Target, a cysteine-rich CPCC domain-containing protein from Escherichia fergusonii (possibly a single domain of it): MENNSSMSGIACNACGYLVFASKEDAFFEICPVCHWQNDGKTGDQYSSCNHATPNEYKKTEIFQKQIAQIVIKSKK

Starting binder, a 125-residue nanobody: QVQLVESGGGSVQAGGSLRLSCAASGQTSSIDAMGWFRQAPGKEREGVAALRLSDGSTYYADSVKGRFTVSLDNAKNTVYLQMNSLKPEDTALYYCAAMEVRYYGGPPLYRKDYWGQGTQVTVSA

Predicted structure:
């Protein structure tokens, strides 16, 4: 249920958006915003799942495109 | 649909080991990841360990890292949780979950729609 994300949100380790409703929901989950798989890696920690660190991923064109789509949707 | 059958729970003393099994059957080709969760009395259910089937990537909660190992036997469609150096705080009902990518008119998400019945692990001091 995506309607409950405002209550206690848990952040994606890559984009920082509060996209998960609980620790259970966040566990190993794919971020609905930036598509990072949340495997506990932060900052400059390399994630074999994602083939990047979170900091590297945030610099990619695909990441920037995904974030831009959220900004557009939120202005509606 | 997917059915998950858990086994291997029981009672042990602190420092002991147990191995949980979760056999998956049904429409298993759609499963992208499998994981173990646990719920202790009075606490929220928490993730313990997970494994992505496509490449074997794993993730562990900090509280179990170095003590628990998740593994997959593809031939049997079975995920295992090897639990070593068990502590009383590991006492919980342990659930297996299967995660599918689902599309509900938006970006793909893992859904944790399939759960086992839970198997009790009790660790005495």
């Amino acid at each position: 249920m995506e309607n409950n994300s405002s209550m206690s949100g848990i952040a994606c380790n890559a984009c920082g958006y509060l996209v998960f409703a609980s620790k259970e929901d966040a566990f190993f989950e794919i971020c609905p915003v930036c598509h990072w798989q949340n495997d506990g890696k932060t900052g400059d920690q390399y994630s074999s799942c994602n083939h990047a660190t979170p900091n590297e991923y945030k610099k990619t064109e695909i990441f920037q495109k995904q974030i831009a789509q959220i900004v557009i949707k939120s202005k509606k | 649909q997917v059915q998950l059958v858990e086994s291997g729970g029981g009672s042990v003393q602190a420092g002991g080991s147990l191995r949980l099994s979760c056999a998956a059957s049904g429409q298993t080709s759609s499963i992208d990841a499998m994981g173990w969760f646990r719920q202790a009395p009075g606490k929220e259910r928490e993730g313990v360990a997970a494994l992505r089937l496509s490449d074997g990537s794993t993730y562990y909660a900090d509280s179990v890292k170095g003590r628990f190992t998740v593994s997959l036997d593809n031939a049997k469609n079975t995920v295992y949780l090897q639990m070593n150096s068990l502590k009383p705080e590991d006492t919980a009902l342990y659930y297996c979950a299967a995660m599918e990518v689902r599309y509900y008119g938006g970006p793909p998400l893992y859904r944790k729609d399939y759960w086992g019945q839970g198997t009790q692990v009790t660790v005495s001091a």

The site centers on the target's Phe27 and the strand from Phe28 to Ile30, with acidic Glu24 and Asp25 on a nearby helix. The binder's CDR1 and CDR2 gather around target Phe28, its CDR3 reaches Glu29, Pro32 and His35, and its framework covers Glu24. Numbering runs sequentially along each chain, without an antibody scheme.

Every structure and binding outcome here is a prediction from modeled complexes, not a measurement. Each mutant is built on and compared with the reference, the best design so far.

## Mutant 1

A33Q/L109F is strongly favored by the calculation and becomes the reference. In CDR1, Gln33 keeps alanine's packing on target Phe28 and adds a hydrogen bond to its backbone. In CDR3, Leu109 rested on target Pro32, whereas Phe109 lies against Val19, Phe20 and Ala21, a nonpolar patch that plausibly suits a ring, and forms a backbone hydrogen bond with Val19.

The pose shifts: binder Pro107 loses its packing, while binder Arg102 gains a salt bridge to target Glu29 and contacts with Ile30 and His35. Neither replacement can take sole credit.

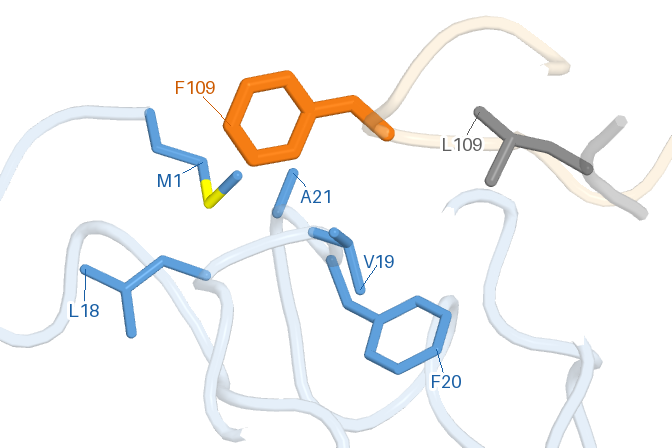
L109F near target Val19, Phe20 and Ala21, with the old side chain in gray, the new one in orange and target residues in blue. Here and below, any dashes link polar atoms that lie close in one sampled model; some don't hold up in repeat predictions, and the text doesn't count them.

## Mutant 2

G105A/F109D is expected to be a much weaker binder. Gly105 in CDR3 made a backbone hydrogen bond with target Pro32, and Phe109 covered the Val19 patch. Neither new residue holds a steady contact. Aspartate is probably a poor match for that nonpolar surface, and alanine may restrict a turn that glycine allows.

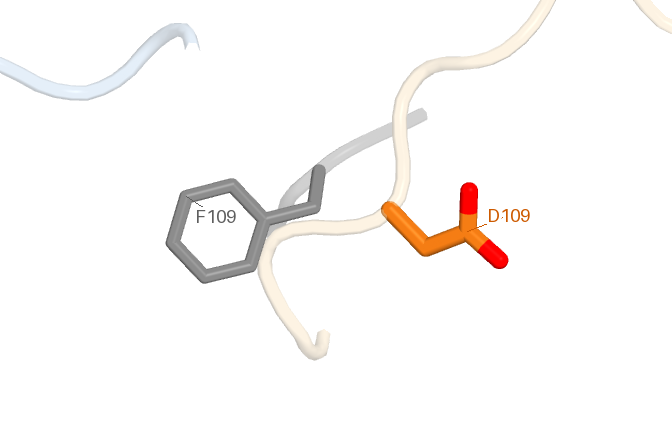
F109D, with the old binder overlaid on the new pose.

## Mutant 3

The calculation strongly disfavors R52Y/Y103V and finds no reliable pose. Arg52 in CDR2 packed on target Phe28, Ile30 and Gln37, hydrogen bonding to Gln37 and the Phe28 backbone. Tyrosine likely cannot reproduce this network. Tyr103 in CDR3 only grazed target His35, so it had less to lose.

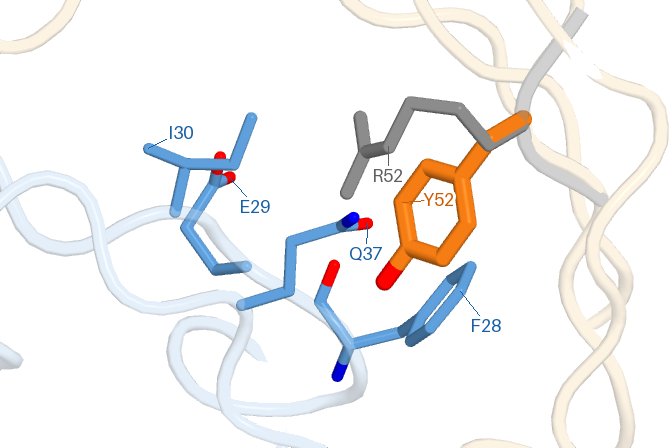
R52Y on the reference pose, near target Phe28, Ile30 and Gln37.

## Mutant 4

Y103F/G105D is disfavored by the calculation. Neither CDR3 replacement keeps a steady contact, and the backbone bond from Gly105 to target Pro32 disappears. The pose shifts, with binder Pro107 returning to target Pro32 and His35 while binder Arg102 loses its grip. Giving position 105 a side chain may reshape the loop.

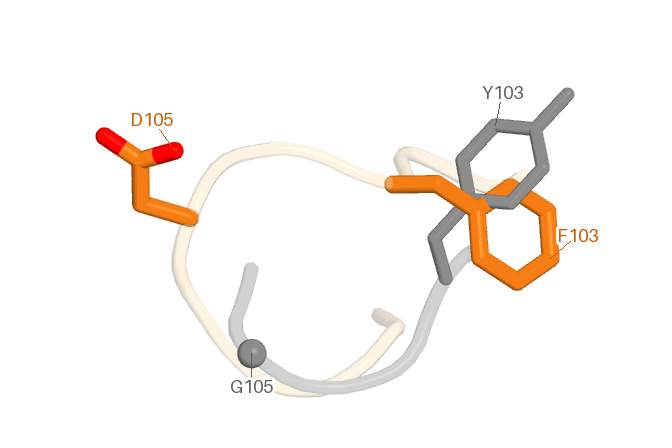
Y103F/G105D, with the old binder overlaid on the new pose.

## Mutant 5

With D55E/G106K, a much weaker binder is expected, and no dependable complex emerges. Asp55 in CDR2 only brushed target Cys49, as Gly106 in CDR3 did Pro32. These contacts do not explain the result, though losing glycine's flexibility might.

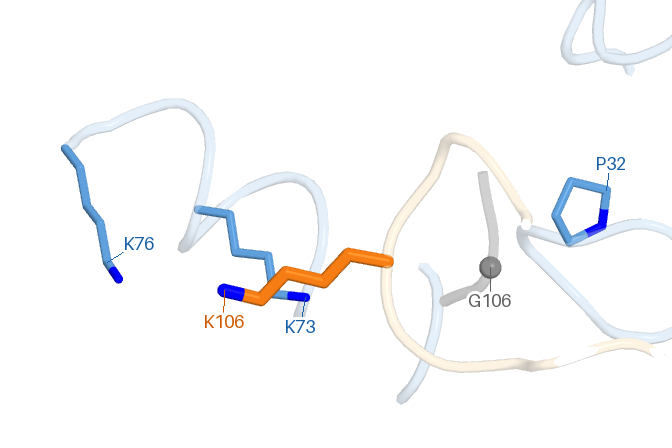
G106K on the reference pose, near target Pro32, Lys73 and Lys76.

## Mutant 6

R52V/Y59F is heavily disfavored, leaving the pose uncertain. Both positions lie in CDR2. Valine is too short and nonpolar to make Arg52's hydrogen bonds. Phenylalanine retains the ring that Tyr59 laid on target Phe27, Phe28, Asp39 and Gly40, so losing arginine seems the likelier cause.

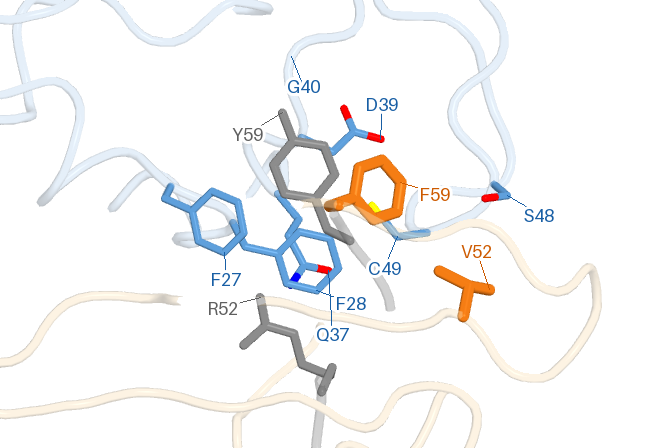
R52V/Y59F near target Phe27, Phe28, Gln37 and Asp39.

## Mutant 7

P108D/R111Y is expected to bind far more weakly and has no credible pose. In CDR3, Arg111 formed a salt bridge with target Asp25, which tyrosine cannot do. Pro108 lightly touched target Val19 and Pro32, nonpolar neighbors that probably suit aspartate poorly.

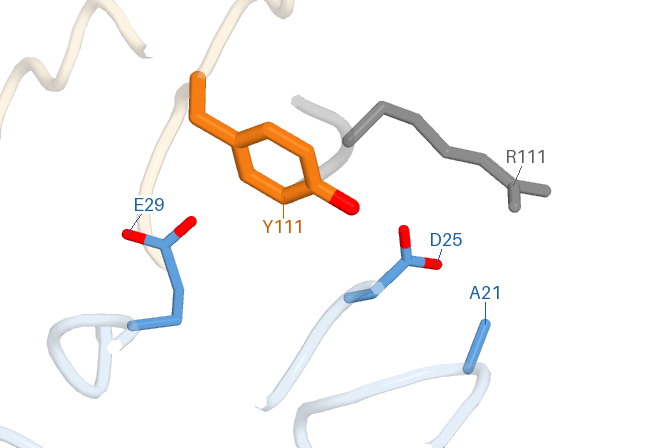
R111Y on the reference pose, near target Ala21, Asp25 and Glu29.

## Mutant 8

Q33Y/Y103R is strongly disfavored, with no trustworthy placement of the binder. The glutamine amide at position 33 bonded to the backbone of target Phe28, and a bulky ring may not fit there. The accompanying arginine replaces only a glancing contact with target His35.

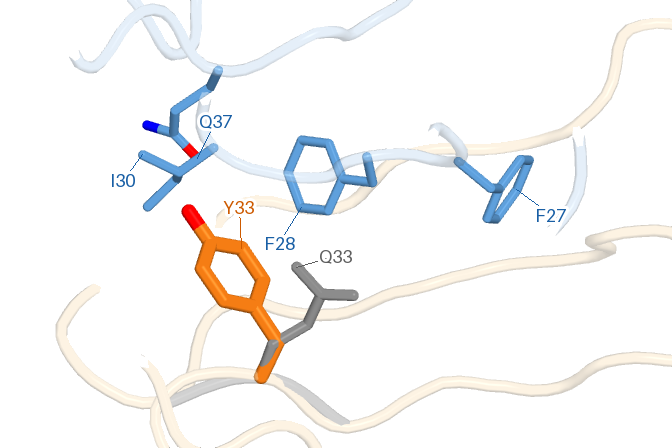
Q33Y on the reference pose, near target Phe27, Phe28 and Ile30.

## Mutant 9

A weaker binder is expected from Y103I/F109Q. Ile103 makes no steady contact. Gln109 leaves the target's Val19 patch and settles on Pro32, consistent with that patch preferring a nonpolar ring. Binder Arg102 also loses target Ile30 and His35.

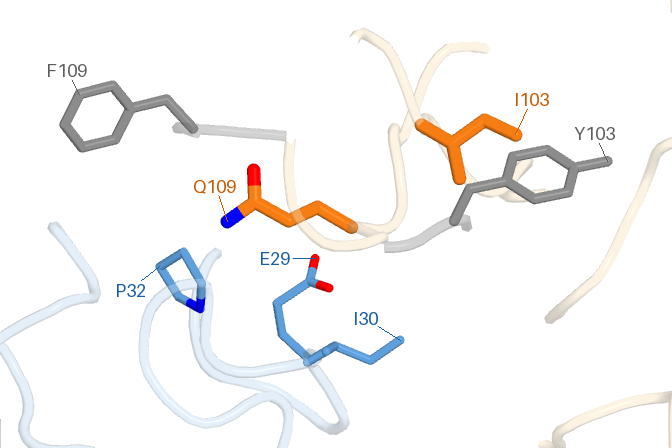
Y103I/F109Q near target Glu29, Ile30 and Pro32, with the old binder overlaid.

## Mutant 10

R52W/Y110R is sharply disfavored by the calculation, which reaches no convincing pose. Tryptophan brings bulk to position 52 without arginine's flexible, branched set of hydrogen bond donors. In CDR3, the ring of Tyr110, which packed on target Glu29 and Pro32, is also gone. This mutant cannot separate the two effects.

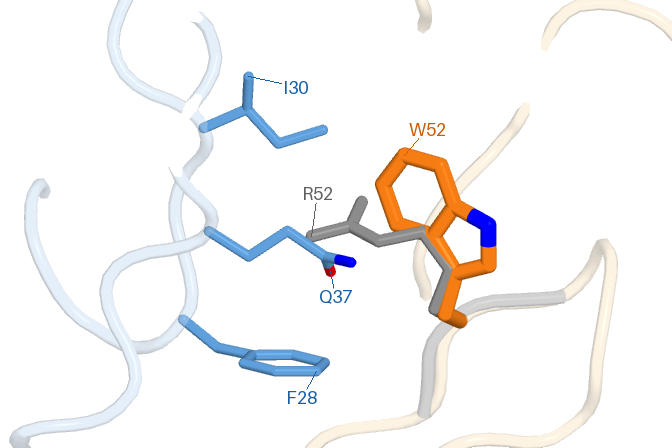
R52W on the reference pose, near target Phe28, Ile30 and Gln37.

## Mutant 11

T58K/P107K is expected to be a far weaker binder. Lys58 in CDR2 skims target Phe28 just as threonine did. Lys107 in CDR3 trades a faint touch on target Pro32 for packing on His35, but the pose shifts and binder Arg102 loses Glu29, Ile30 and His35. Proline may have been holding the loop in shape.

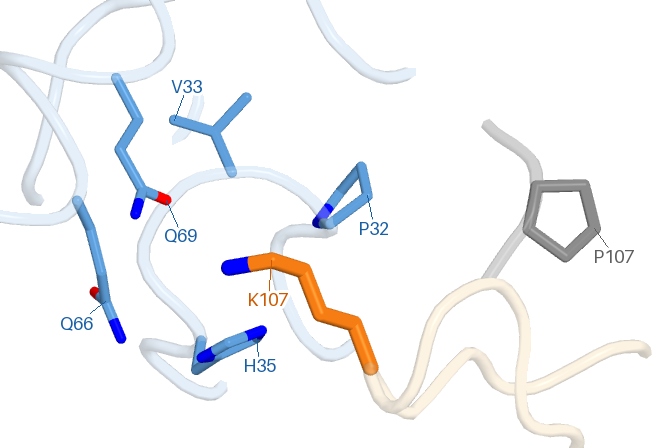
P107K near target Pro32, His35 and Gln66, with the old binder overlaid.

## Mutant 12

The calculation weighs heavily against Y104N/G105M and leaves the pose unresolved. Tyr104 in CDR3 packed against target His35 and the helix residues Ile62 and Gln66, a span probably too wide for asparagine. Methionine replaces the glycine whose backbone bonded to target Pro32.

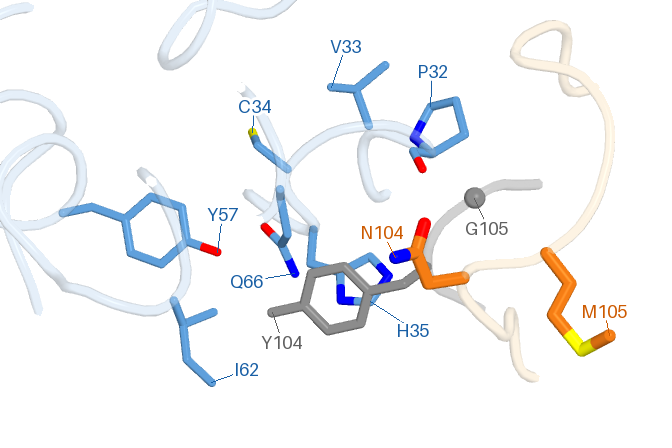
Y104N/G105M near target Pro32, His35, Ile62 and Gln66.

## Mutant 13

R52S/Y104S is expected to bind much more weakly. Both large side chains shrink, and their contacts all but vanish: Ser52 just reaches target Ser48, and Ser104 grazes Ile62. The pose shifts, also separating binder Phe37 from target Glu24 and binder Arg102 from Glu29 and Ile30.

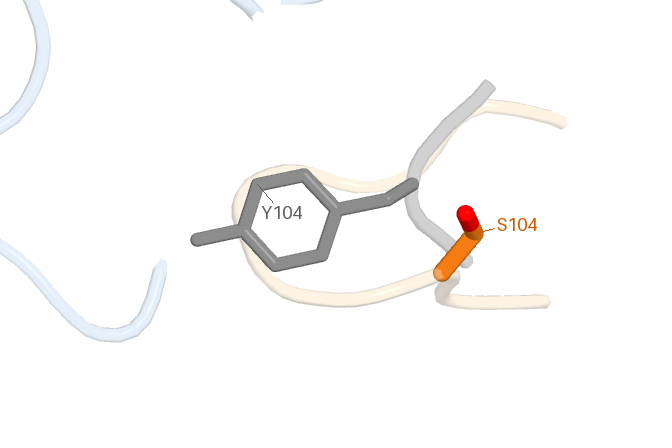
Y104S, with the old binder overlaid on the new pose.

## Mutant 14

Q33I/R111H is strongly disfavored and yields no reliable complex. The isoleucine side chain cannot hydrogen bond to the backbone of target Phe28. Histidine, shorter than arginine and mostly neutral, is unlikely to maintain the salt bridge to target Asp25.

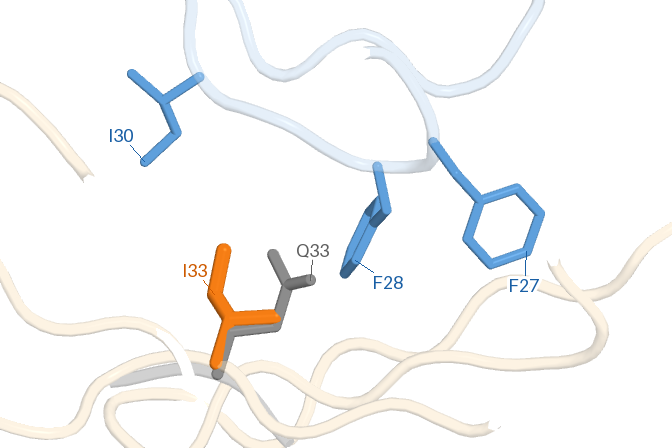
Q33I on the reference pose, near target Phe27, Phe28 and Ile30.

## Mutant 15

R102L/Y103R is expected to be a weaker binder. Leu102 loses arginine's salt bridge to target Glu29 and its contacts with Ile30 and His35. Arg103 finds no steady partner, so moving the charge along CDR3 does not appear to compensate. In the shifted pose, binder Pro107 and Tyr110 gain contacts, but Tyr104 leaves target His35, Ile62 and Gln66.

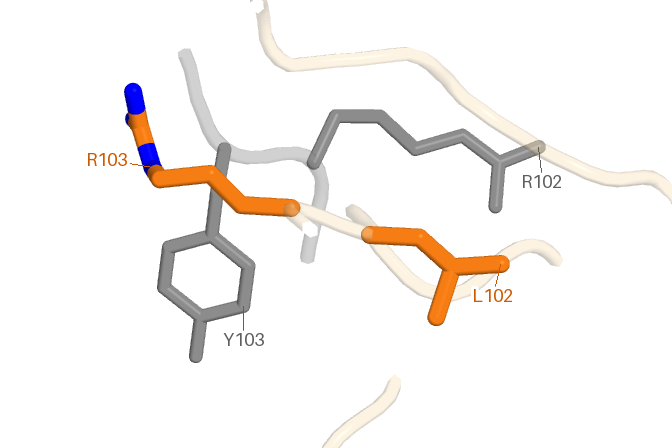
R102L/Y103R, with the old binder overlaid on the new pose.

## Mutant 16

F109L/K112P is heavily disfavored, and its pose is undetermined. Lys112 in CDR3 formed a salt bridge with target Glu29 and hydrogen bonds to the backbones of Asp25 and Phe27. Proline has no amine for these and constrains the loop. Leucine also removes the ring from the target's Val19 patch.

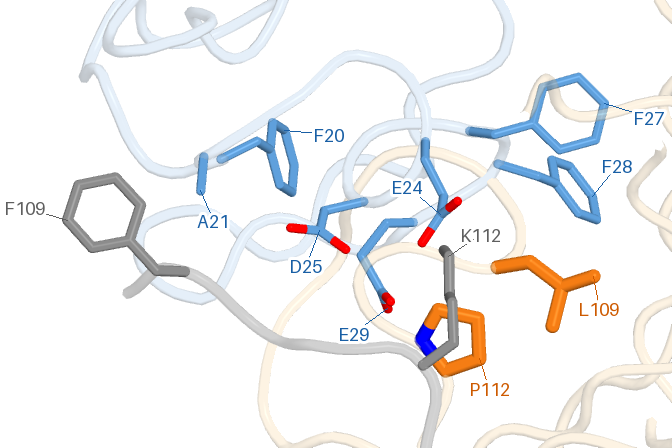
F109L/K112P on the reference pose, near target Phe20, Asp25, Phe27 and Glu29.

## Mutant 17

For L51F/R52S the expectation is much weaker binding, with no dependable pose. Leu51 in CDR2 hardly met target Phe28, while serine again removes Arg52's reach to Phe28 and Gln37. Arginine's loss is the recurring suspect, although it is never tested alone.

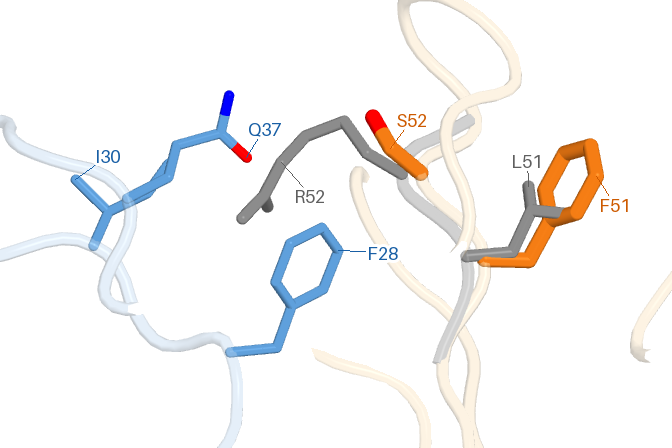
L51F/R52S on the reference pose, near target Phe28, Ile30 and Gln37.

## Mutant 18

Y104L/F109L is strongly disfavored by the calculation. Leu104 keeps target His35 and Gln66 but loses Ile62. Leu109 only brushes target Val19 and Phe20 and lacks the backbone bond, and binder Tyr110 comes off target Glu29. Nonpolar character alone seems insufficient, and ring size or shape probably matters at one or both positions.

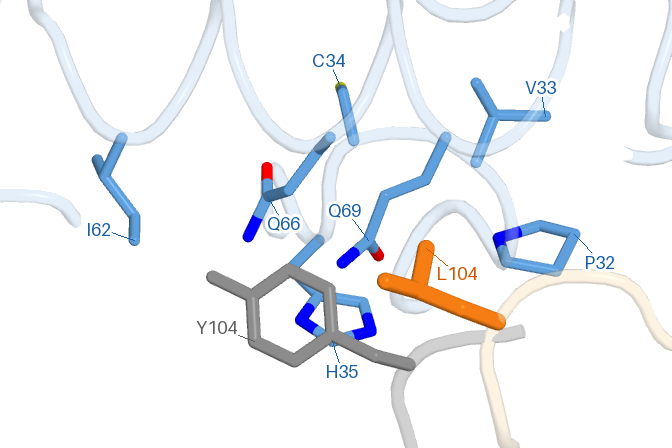
Y104L near target His35, Ile62 and Gln66.

## Mutant 19

P108M/Y110R is expected to be a stronger binder and becomes the reference. Met108 packs on target Val19, which proline scarcely reached. Arg110 keeps tyrosine's packing on target Glu29 and Pro32 and adds a hydrogen bond to the Ile30 backbone, and its charge plausibly suits this acidic area. Binder Arg52 also regains target Cys49.

The gain belongs to the pair. Since Y110R is accommodated here, R52W looks the likelier problem in mutant 10.

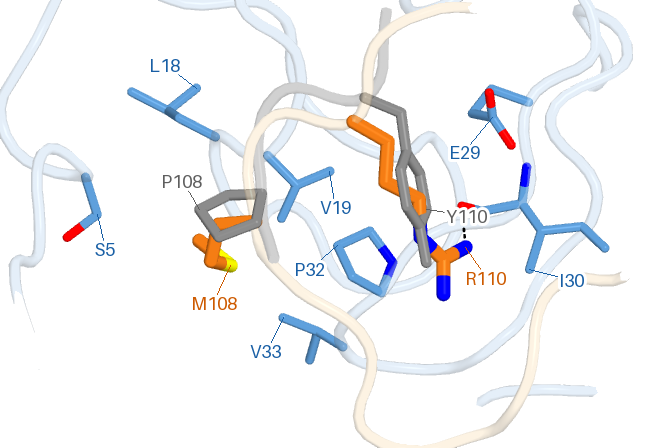
P108M/Y110R near target Val19, Glu29, Ile30 and Pro32.

## What the predictions favor

The best design carries A33Q/P108M/L109F/Y110R. It has a confidently modeled interface and is expected to be a much stronger binder than the start.

Final sequence: QVQLVESGGGSVQAGGSLRLSCAASGQTSSIDQMGWFRQAPGKEREGVAALRLSDGSTYYADSVKGRFTVSLDNAKNTVYLQMNSLKPEDTALYYCAAMEVRYYGGPMFRRKDYWGQGTQVTVSA

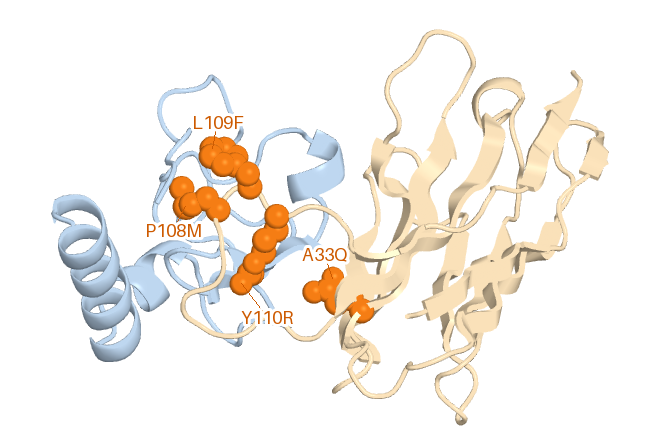
The final complex, with the target in pale blue, the binder in pale orange and side chains that differ from the start as orange spheres.

Because replacements come in pairs, preferences at single positions are inferences. Around target Phe28, the predictions favor binder Gln33 for backbone hydrogen bonding, Arg52 for its reach to Gln37, and the packing of Tyr59. They favor Phe109 and Met108 on the target's nonpolar Val19 patch, and Tyr104 against His35 and Gln66.

The target's acidic residues are best met by long, positive side chains: binder Arg102, Arg110 and Lys112 around Glu29, and Arg111 at Asp25. Framework Arg45, Phe37 and Trp115, never varied, cover target Glu24.

The predictions argue against replacing binder Arg52, shrinking the rings at 104 and 109, placing aspartate at 108 or 109, or removing the charges at 102, 111 and 112. They also favor keeping Gly105, Gly106 and Pro107, which may shape CDR3 even where they have little contact with the target.